How does an antibody grip a surface where greasy aromatic rings sit among charges of both signs? The rings need close-fitting cover, while any charge pulled away from water needs a polar partner in exchange. That is the problem posed by this site on the ribosomal silencing factor RsfS from Erysipelotrichaceae.

The target sequence: MSELLDVIVKAIDDRLGEEITVLDFKNQHPFYDYFVIATALNHRMAKSIIDQVEEKVIACGGQIRAIDGNSDSDWQLIDCFEVVVHIFVGSERQVYQLERLWGDLPRIEVQV

The starting antibody Fv: VH: QVQLVQSGAEVKKPGASVKVSCKGSGYNLNLFYIHWVRQAPGQRLEWIGEILPGLRTTKYNQKFKGRVTLTVDISASTAYMELSSLRSEDTAVYYCARSLSISSAEGLGIWGQGTLVTVSS VL: DVVMTQSPLSLPVTPGEPASISCRSSQSLLDPRGVNYLNWYLQKPGQSPQLLIYGASYRASGVPDRFSGSGSGTDFTLKISRVEAEDVGVYYCMQTVQLPYTFGQGTKVEIK

Predicted starting complex, target first:
């Protein structure tokens, strides 16, 4: 379990992200090891989660490759190189079903 | 089975606009970045920008800021690049391309066939 | 912007002999784990570019094993162990570590 993954999961939980799911991509390709997928109640909370993740990643010496989405987006993304975070607002997570693309990948139990 | 098919060649006058289409098939358009890359005759490949359709935001190369707009029509599975205020140096082949997977970092594994845009008086 | 510099810009080759192309970046392409965000493409005459190598050293599906990538940080090499006539075209390196993504000038490989 990487220190960066733990920092990110905690940041999401601290900002009240729900249904935190971690997909394990290790041994699948070189660019990322984990996706972290969570649900935010509303767009303001999704922004709060992304901001907290960014802050805590930088504080622990991690780096940000990209942040996508704006305050109106139902899907927001922060790419921290080895960990990519996806935040969905409300029921939009069921519309996109991002984790279904990799239904066979291992899941990691979240410790909060 | 994943394919990107672009609109046909265009000839434009200086100052006009062009809108190139890129129709995707065989995958969920919402989940994958579409990049736009151009190549002027005898020149290197040049990245124009990217759009992730589900996120409703775009990223642009600053070189083209203010002249390029990337959009998508989800129901038609089609991405668009519009370039305005055309100049003769905009004559190039314009490509759309999709990354191998959901990450924009993994290289552009699927390319459209290219659209020649010629800007001449 | 990250500047990508290729050498040579023109590479005449004899079929059956090896070829080597250099790509240098103005900044490190490494992430915190040591993964290189460098890709190689071949554009055959009259065709769209095709991906050969991603992550500096990983061959894309369907790419022959005579193509190999190596290097790290700022210095990268694409090697063709035995050049074939179908390998003619322009080879490009590309960085994806930060926006805007940038390509090298290209190396034209042609039969002499």
């Amino acid at each position: 379990m990487s220190e960066l993954l733990d920092v990110i999961v905690k940041a999401i939980d601290d900002r009240l992200g729900e249904e935190i799911t971690v997909l394990d991509f290790k041994n699948q390709h070189p660019f990322y090891d984990y996706f972290v997928i969570a649900t935010a109640l509303n767009h303001r909370m999704a922004k709060s989660i992304i901001d907290q993740v960014e802050e805590k990643v930088i504080a622990c010496g991690g780096q940000i490759r990209a942040i996508d989405g704006n305050s109106d987006s139902d899907w927001q993304l922060i790419d921290c190189f080895e960990v990519v975070v996806h935040i969905f607002v409300g029921s939009e997570r069921q519309v996109y079903q991002l984790e279904r693309l990799w239904g066979d990948l291992p899941r990691i139990e979240v410790q909060v | 089975q994943v394919q990107l098919v672009q609109s046909g060649a265009e000839v434009k006058k200086p100052g006009a606009s062009v809108k190139v289409s890129c129709k995707g098939s065989g995958y969920n358009l919402n989940l994958f970045y579409i990049h736009w890359v151009r190549q002027a005759p005898g020149q290197r490949l040049e990245w124009i920008g990217e759009i992730l359709p589900g996120l409703r935001t775009t990223k642009y190369n600053q070189k083209f800021k203010g002249r390029v707009t990337l959009t998508v029509d989800i129901s038609a599975s089609t991405a668009y690049m519009e370039l305005s205020s055309l100049r003769s140096e905009d004559t190039a082949v314009y490509y759309c391309a999709r990354s191998l997977s959901i990450s924009s970092a993994e290289g552009l594994g699927i390319w459209g066939q290219g659209t020649l845009v010629t800007v001449s008086s | 912007d990250v500047v990508m510099t290729q050498s040579p810009l023109s590479l005449p080759v004899t079929p059956g002999e090896p070829a080597s192309i250099s790509c240098r970046s103005s900044q490190s392409l490494l992430d915190p784990r040591g993964v290189n965000y460098l890709n190689w493409y071949l554009q055959k005459p009259g065709q769209s570019p095709q991906l050969l190598i991603y992550g500096a050293s990983y061959r894309a599906s369907g790419v022959p094993d005579r193509f190999s990538g190596s290097g790290s940080g700022t210095d990268f090499t694409l090697k063709i162990s035995r050049v074939e006539a179908e390998d003619v075209g322009v080879y490009y390196c590309m960085q994806t570590v930060q926006l805007p993504y940038t390509f090298g000038q290209g190396t034209k490989v042609e039969i002499k």

Every structure and binding change here is predicted by computation, and none has been measured. Numbering is sequential along each chain. Antibody residues carry a VH or VL label, and all others belong to the target. Each design modifies the incumbent, the best design so far.

VH N30, in CDR-H1, rests against target Y96. Would VH N30D help or hurt the interaction?

Result: Neither, really, by prediction, so the starting antibody remains the incumbent. Aspartate keeps the Y96 contact, which suggests that a similar shape serves here with or without a negative charge.

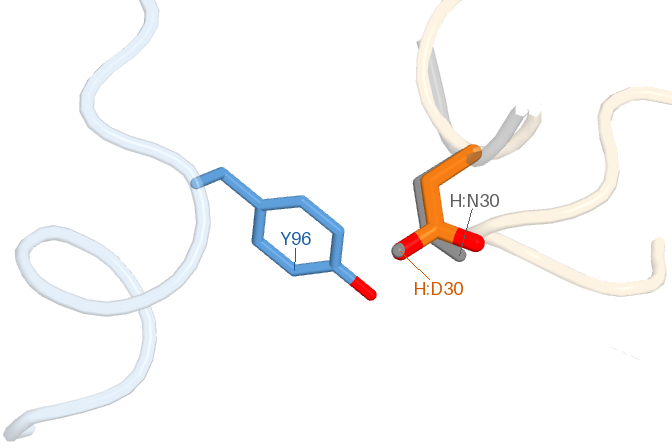
VH N30D beside target Y96, with the old side chain gray, the new one orange and the target blue. In every panel, a dashed line is a polar contact in that particular model; the description keeps to bonds found in a majority of the models.

VH L52 in CDR-H2 touches target W75, and VL Y101 in CDR-L3 hydrogen-bonds to R65. Would VH L52E + VL Y101P lose grip on the target?

Result: No, its modelled grip stays about the same, and the incumbent stands. Glutamate still lies against W75, but proline gives up the R65 bond, and several other contacts shift. That bond may be dispensable, or the replacements may offset each other.

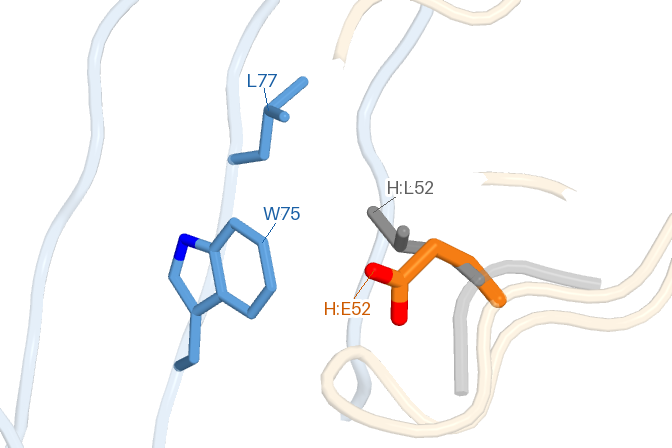
VH L52E with target W75 and L77.

VH L31 in CDR-H1 nestles among target W75, Y96, L98 and L101, while the backbone of VH G54 in CDR-H2 hydrogen-bonds to Y96. Is VH L31P + VH G54N a weaker or stronger partner?

Result: Weaker, the prediction says, and the pair is dropped. Proline keeps the other hydrophobic contacts and asparagine touches W75, but both positions lose Y96, as does VH N30. Either replacement could have restricted the backbone and drawn a loop away from that tyrosine.

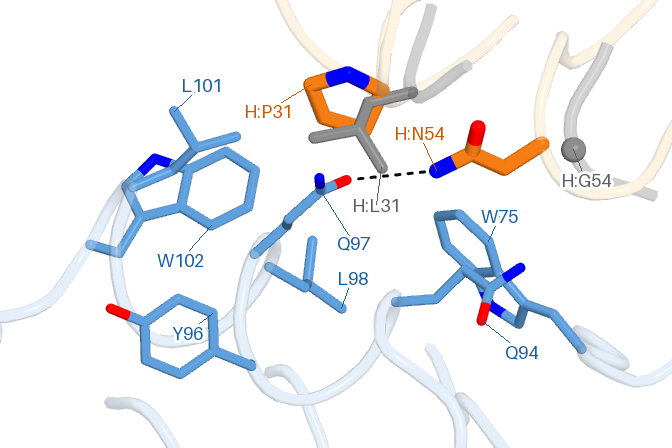
VH L31P + VH G54N with target residues including W75, Y96, L98 and L101.

VH L55, in CDR-H2, lies against target D68 and W75. Would VH L55V help or hurt?

Result: It is predicted to help, and this design becomes the incumbent. Valine touches the same residues, while VL R33 loses its hydrogen bond to the P30 backbone and its salt bridge to E82. A shorter side chain may fit more comfortably, but the contacts do not explain the gain.

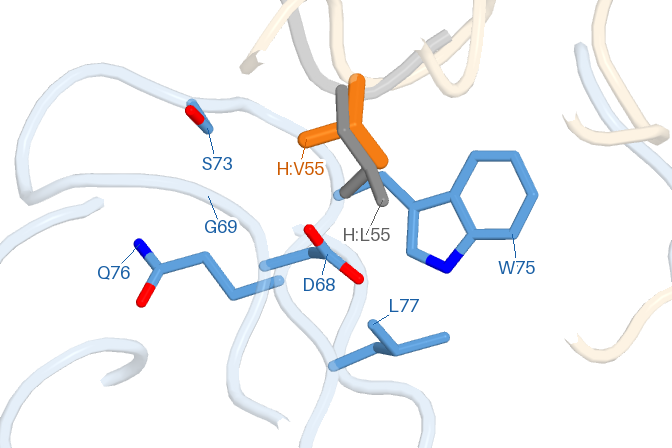
VH L55V amid target D68, G69, S73, W75, Q76 and L77.

VH A105 in CDR-H3 sits against target R65, which VL T96 in CDR-L3 only grazes. If VH A105K + VL T96D were made, would it lose grip?

Result: No, its grip is expected to tighten, and both replacements join the incumbent. Lysine keeps the R65 contact and forms a salt bridge with D68, while the aspartate's backbone hydrogen-bonds to R65. Among other rearrangements, VH E106 gains a salt bridge to R65, and hydrophobic contacts with L101 and F35 disappear. Better charge pairing probably outweighs the losses, though neither replacement can be credited alone.

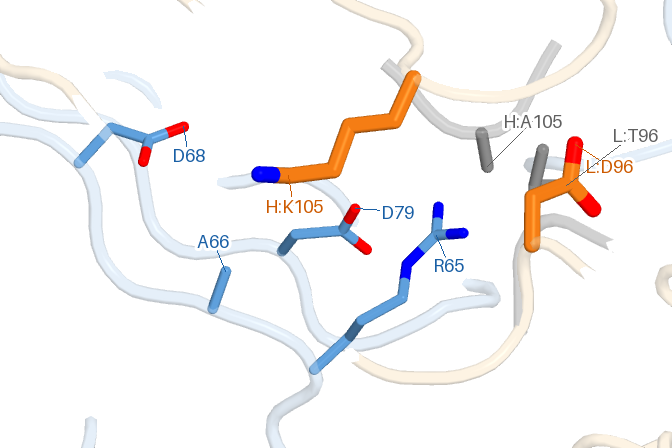
VH A105K + VL T96D with target R65, A66, D68 and D79.

VL L30, in CDR-L1, makes no lasting contact with the target. Is VL L30Q a weaker or stronger partner?

Result: Stronger, it appears from the model, so the replacement is carried forward. Glutamine does not engage the target either, and contacts from VH I102 to Y32 and from VL P32 to F81 lapse. An indirect effect on the loop is possible, but the interface offers no clear explanation.

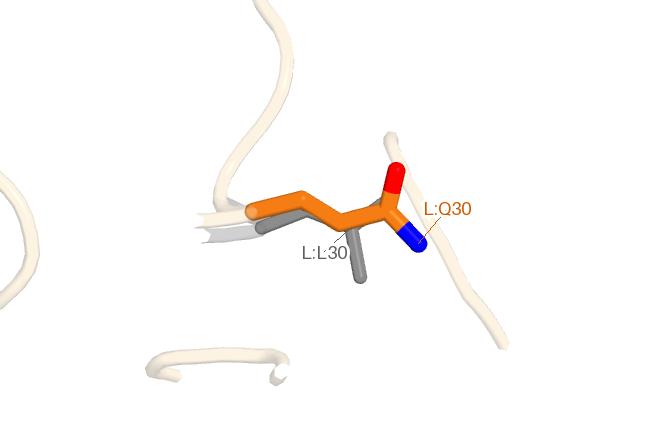
VL L30Q, with no target residue near enough to draw.

VH T57, in CDR-H2, touches target G69 and hydrogen-bonds to its backbone. Would VH T57K help or hurt the interaction?

Result: Hurt, by a large predicted margin, and the incumbent stays. Lysine reaches G69 and N70 but lacks the hydrogen bond. A long, charged chain is probably a poor substitute for a small hydroxyl-bearing one so near the target backbone.

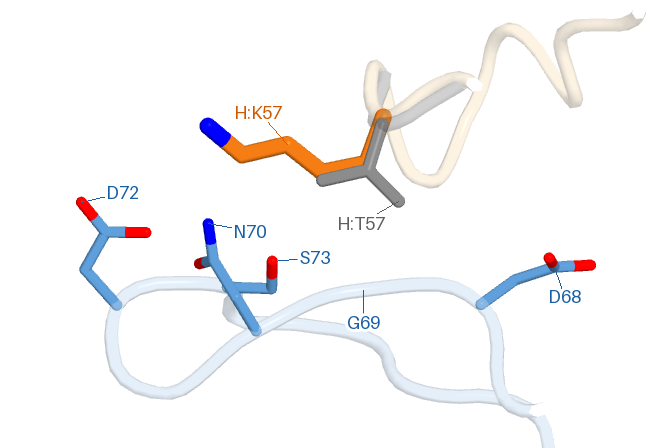
VH T57K beside target D68, G69, N70, D72 and S73.

VL P32, in CDR-L1, leans on target Q63. Would VL P32F loosen the antibody's hold?

Result: Yes, the computed hold loosens, so proline is kept. Phenylalanine merely brushes G61 and Q63, and VH K105 no longer rests against R65. The larger ring seems to find no snug seat, and proline may also help shape the loop.

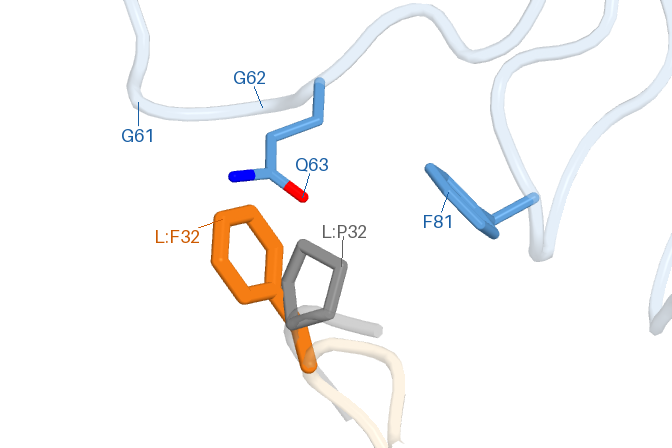
VL P32F with target G61, G62, Q63 and F81.

VH T57 bonds to the backbone of target G69, while VH S101 in CDR-H3 touches and hydrogen-bonds to H29. Does VH T57S + VH S101G make a weaker or stronger partner?

Result: Apparently neither, as modelled, leaving the incumbent unchanged. The new serine preserves the G69 bond and adds one to D68, whereas glycine lets go of H29. Gains and losses may cancel, and the outcome is consistent with a hydroxyl mattering at VH 57.

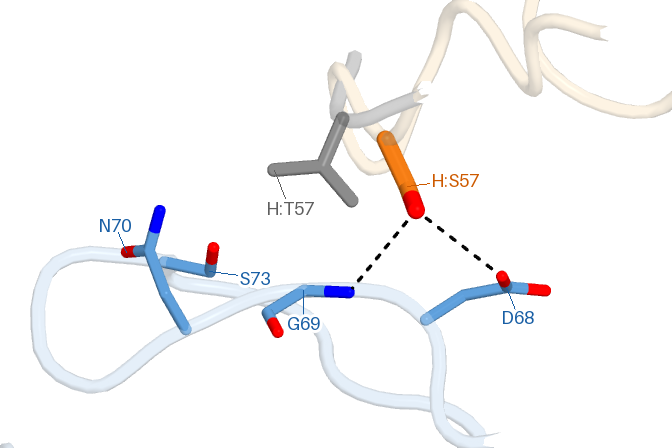
VH T57S with target D68, G69, N70 and S73.

VL D31, in CDR-L1, lies against target F81. Would VL D31I help or hurt?

Result: Hurt, according to the prediction, and aspartate stays. Isoleucine still meets F81, and VL Y37 picks up R65, but VL P32 slips off Q63. Although a hydrophobic residue usually suits an aromatic neighbour, aspartate may be better at positioning this loop.

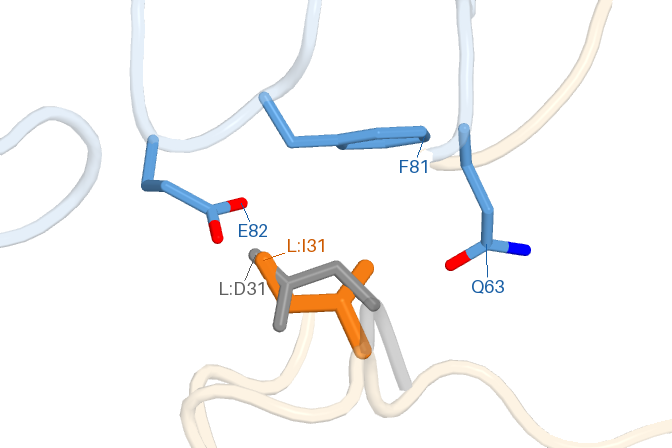
VL D31I near target Q63, F81 and E82.

VL Y37, also in CDR-L1, contacts the rings of target F31 and F81. If VL Y37N were made, would it lose grip?

Result: Yes, its predicted grip loosens sharply, and the design is set aside. Asparagine reaches neither ring and only skims R65, while VL R33 ends up near that same positive charge. Losing tyrosine's broad aromatic surface is the likeliest cause.

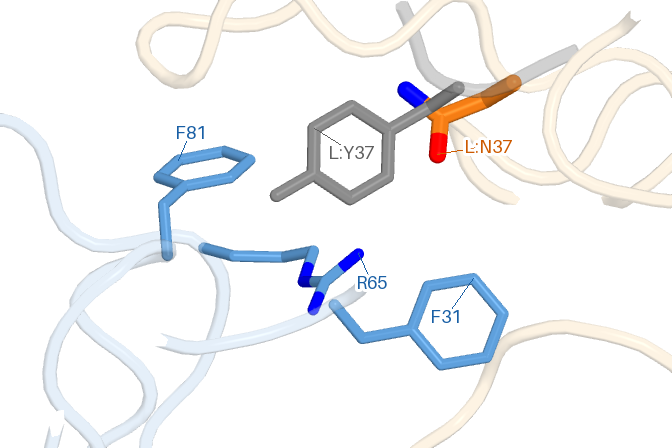
VL Y37N with target F31, R65 and F81.

VH T58 in CDR-H2 has no regular target partner, and VL P32 touches Q63. Is VH T58I + VL P32F weaker or stronger?

Result: Much weaker, the model indicates, so neither is kept. Phenylalanine now settles against E82, and VH G54 loses its backbone bond to Y96. Since VL P32F alone costs less, VH T58I seems to add harm in this pairing, perhaps by disturbing CDR-H2.

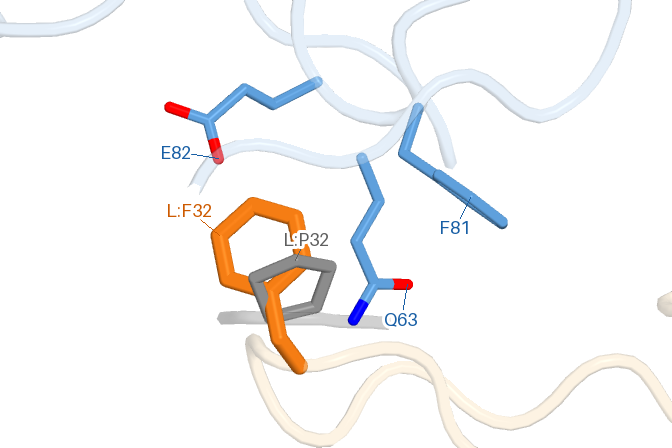
VL P32F beside target Q63, F81 and E82.

VL R33, in CDR-L1, forms a salt bridge with target D33, hydrogen-bonds to the F31 backbone and touches E82. Would VL R33N help or hurt?

Result: It hurts predicted binding, and the incumbent holds. Asparagine touches and hydrogen-bonds to E82 but loses D33 and F31. This acidic patch probably favors arginine's reach and positive charge.

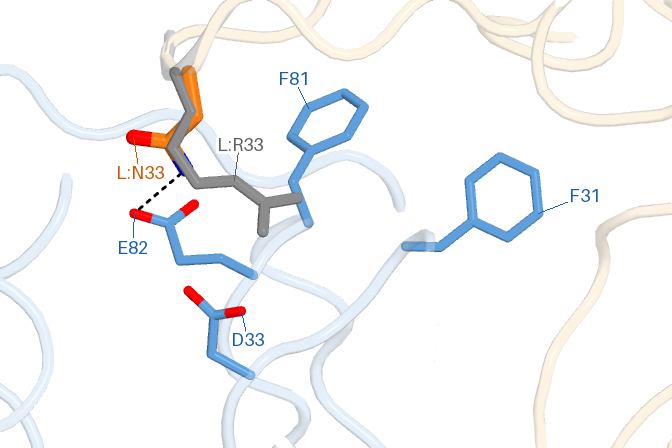
VL R33N with target F31, D33, F81 and E82.

VH I102, in CDR-H3, rests on the target's W102. Would VH I102W cost the antibody some grip?

Result: Yes, the modelled grip slackens, and isoleucine is retained. The new tryptophan spreads across target Y32, F35, L77, V84, H86 and W102, and CDR-H1 gains hydrophobic contacts. However, VH Y33 loses its packing against D68, and VH K59 its bond to the I67 backbone. Making room for the ring may pull the antibody out of position elsewhere.

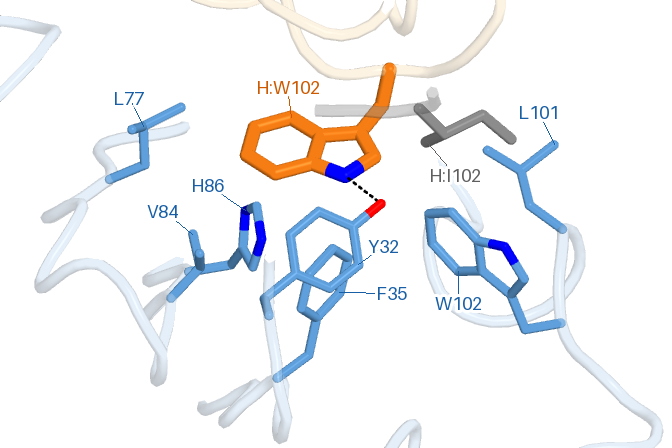
VH I102W among target Y32, F35, L77, V84, H86, L101 and W102.

The best design overall is VH L55V + VH A105K + VL L30Q + VL T96D. It is predicted to bind far better than the starting antibody, with a confidently modelled interface.

Its sequence: VH: QVQLVQSGAEVKKPGASVKVSCKGSGYNLNLFYIHWVRQAPGQRLEWIGEILPGVRTTKYNQKFKGRVTLTVDISASTAYMELSSLRSEDTAVYYCARSLSISSKEGLGIWGQGTLVTVSS VL: DVVMTQSPLSLPVTPGEPASISCRSSQSLQDPRGVNYLNWYLQKPGQSPQLLIYGASYRASGVPDRFSGSGSGTDFTLKISRVEAEDVGVYYCMQDVQLPYTFGQGTKVEIK

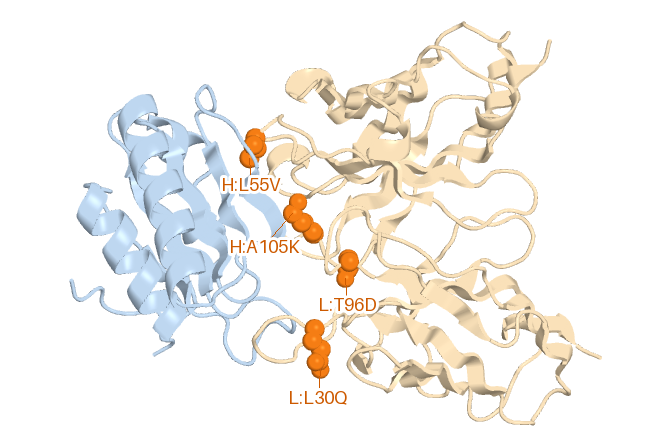
The final complex, with the target pale blue, the antibody pale orange and side chains that differ from the start as orange spheres.

So what does this target want? The predictions favor complementary charges: VH K59 and VH K105 for target D68, VH E106 for R65, and VL R33 for D33. VL D96 offers R65 a backbone hydrogen bond, though its contribution cannot be separated from that of VH K105.

They also favor well-sized cover for the target's rings, with aromatic VL Y37 across F31 and F81, compact VH V55 beside W75, and aliphatic VH I102 against target W102. A small hydroxyl-bearing residue at VH 57 appears to suit the G69 backbone, and VH L31 with VH G54 is a pairing worth preserving near Y96. Glutamine is preferred to leucine at VL 30, for reasons that remain unclear.

The predictions argue most strongly against trading VL Y37 for a small polar residue, putting lysine at VH 57, or combining VH T58I with VL P32F. They also discourage removing the charge of VL R33 and adding hydrophobic bulk at VL 31, VL 32 or VH 102, even when a larger side chain touches more of the target.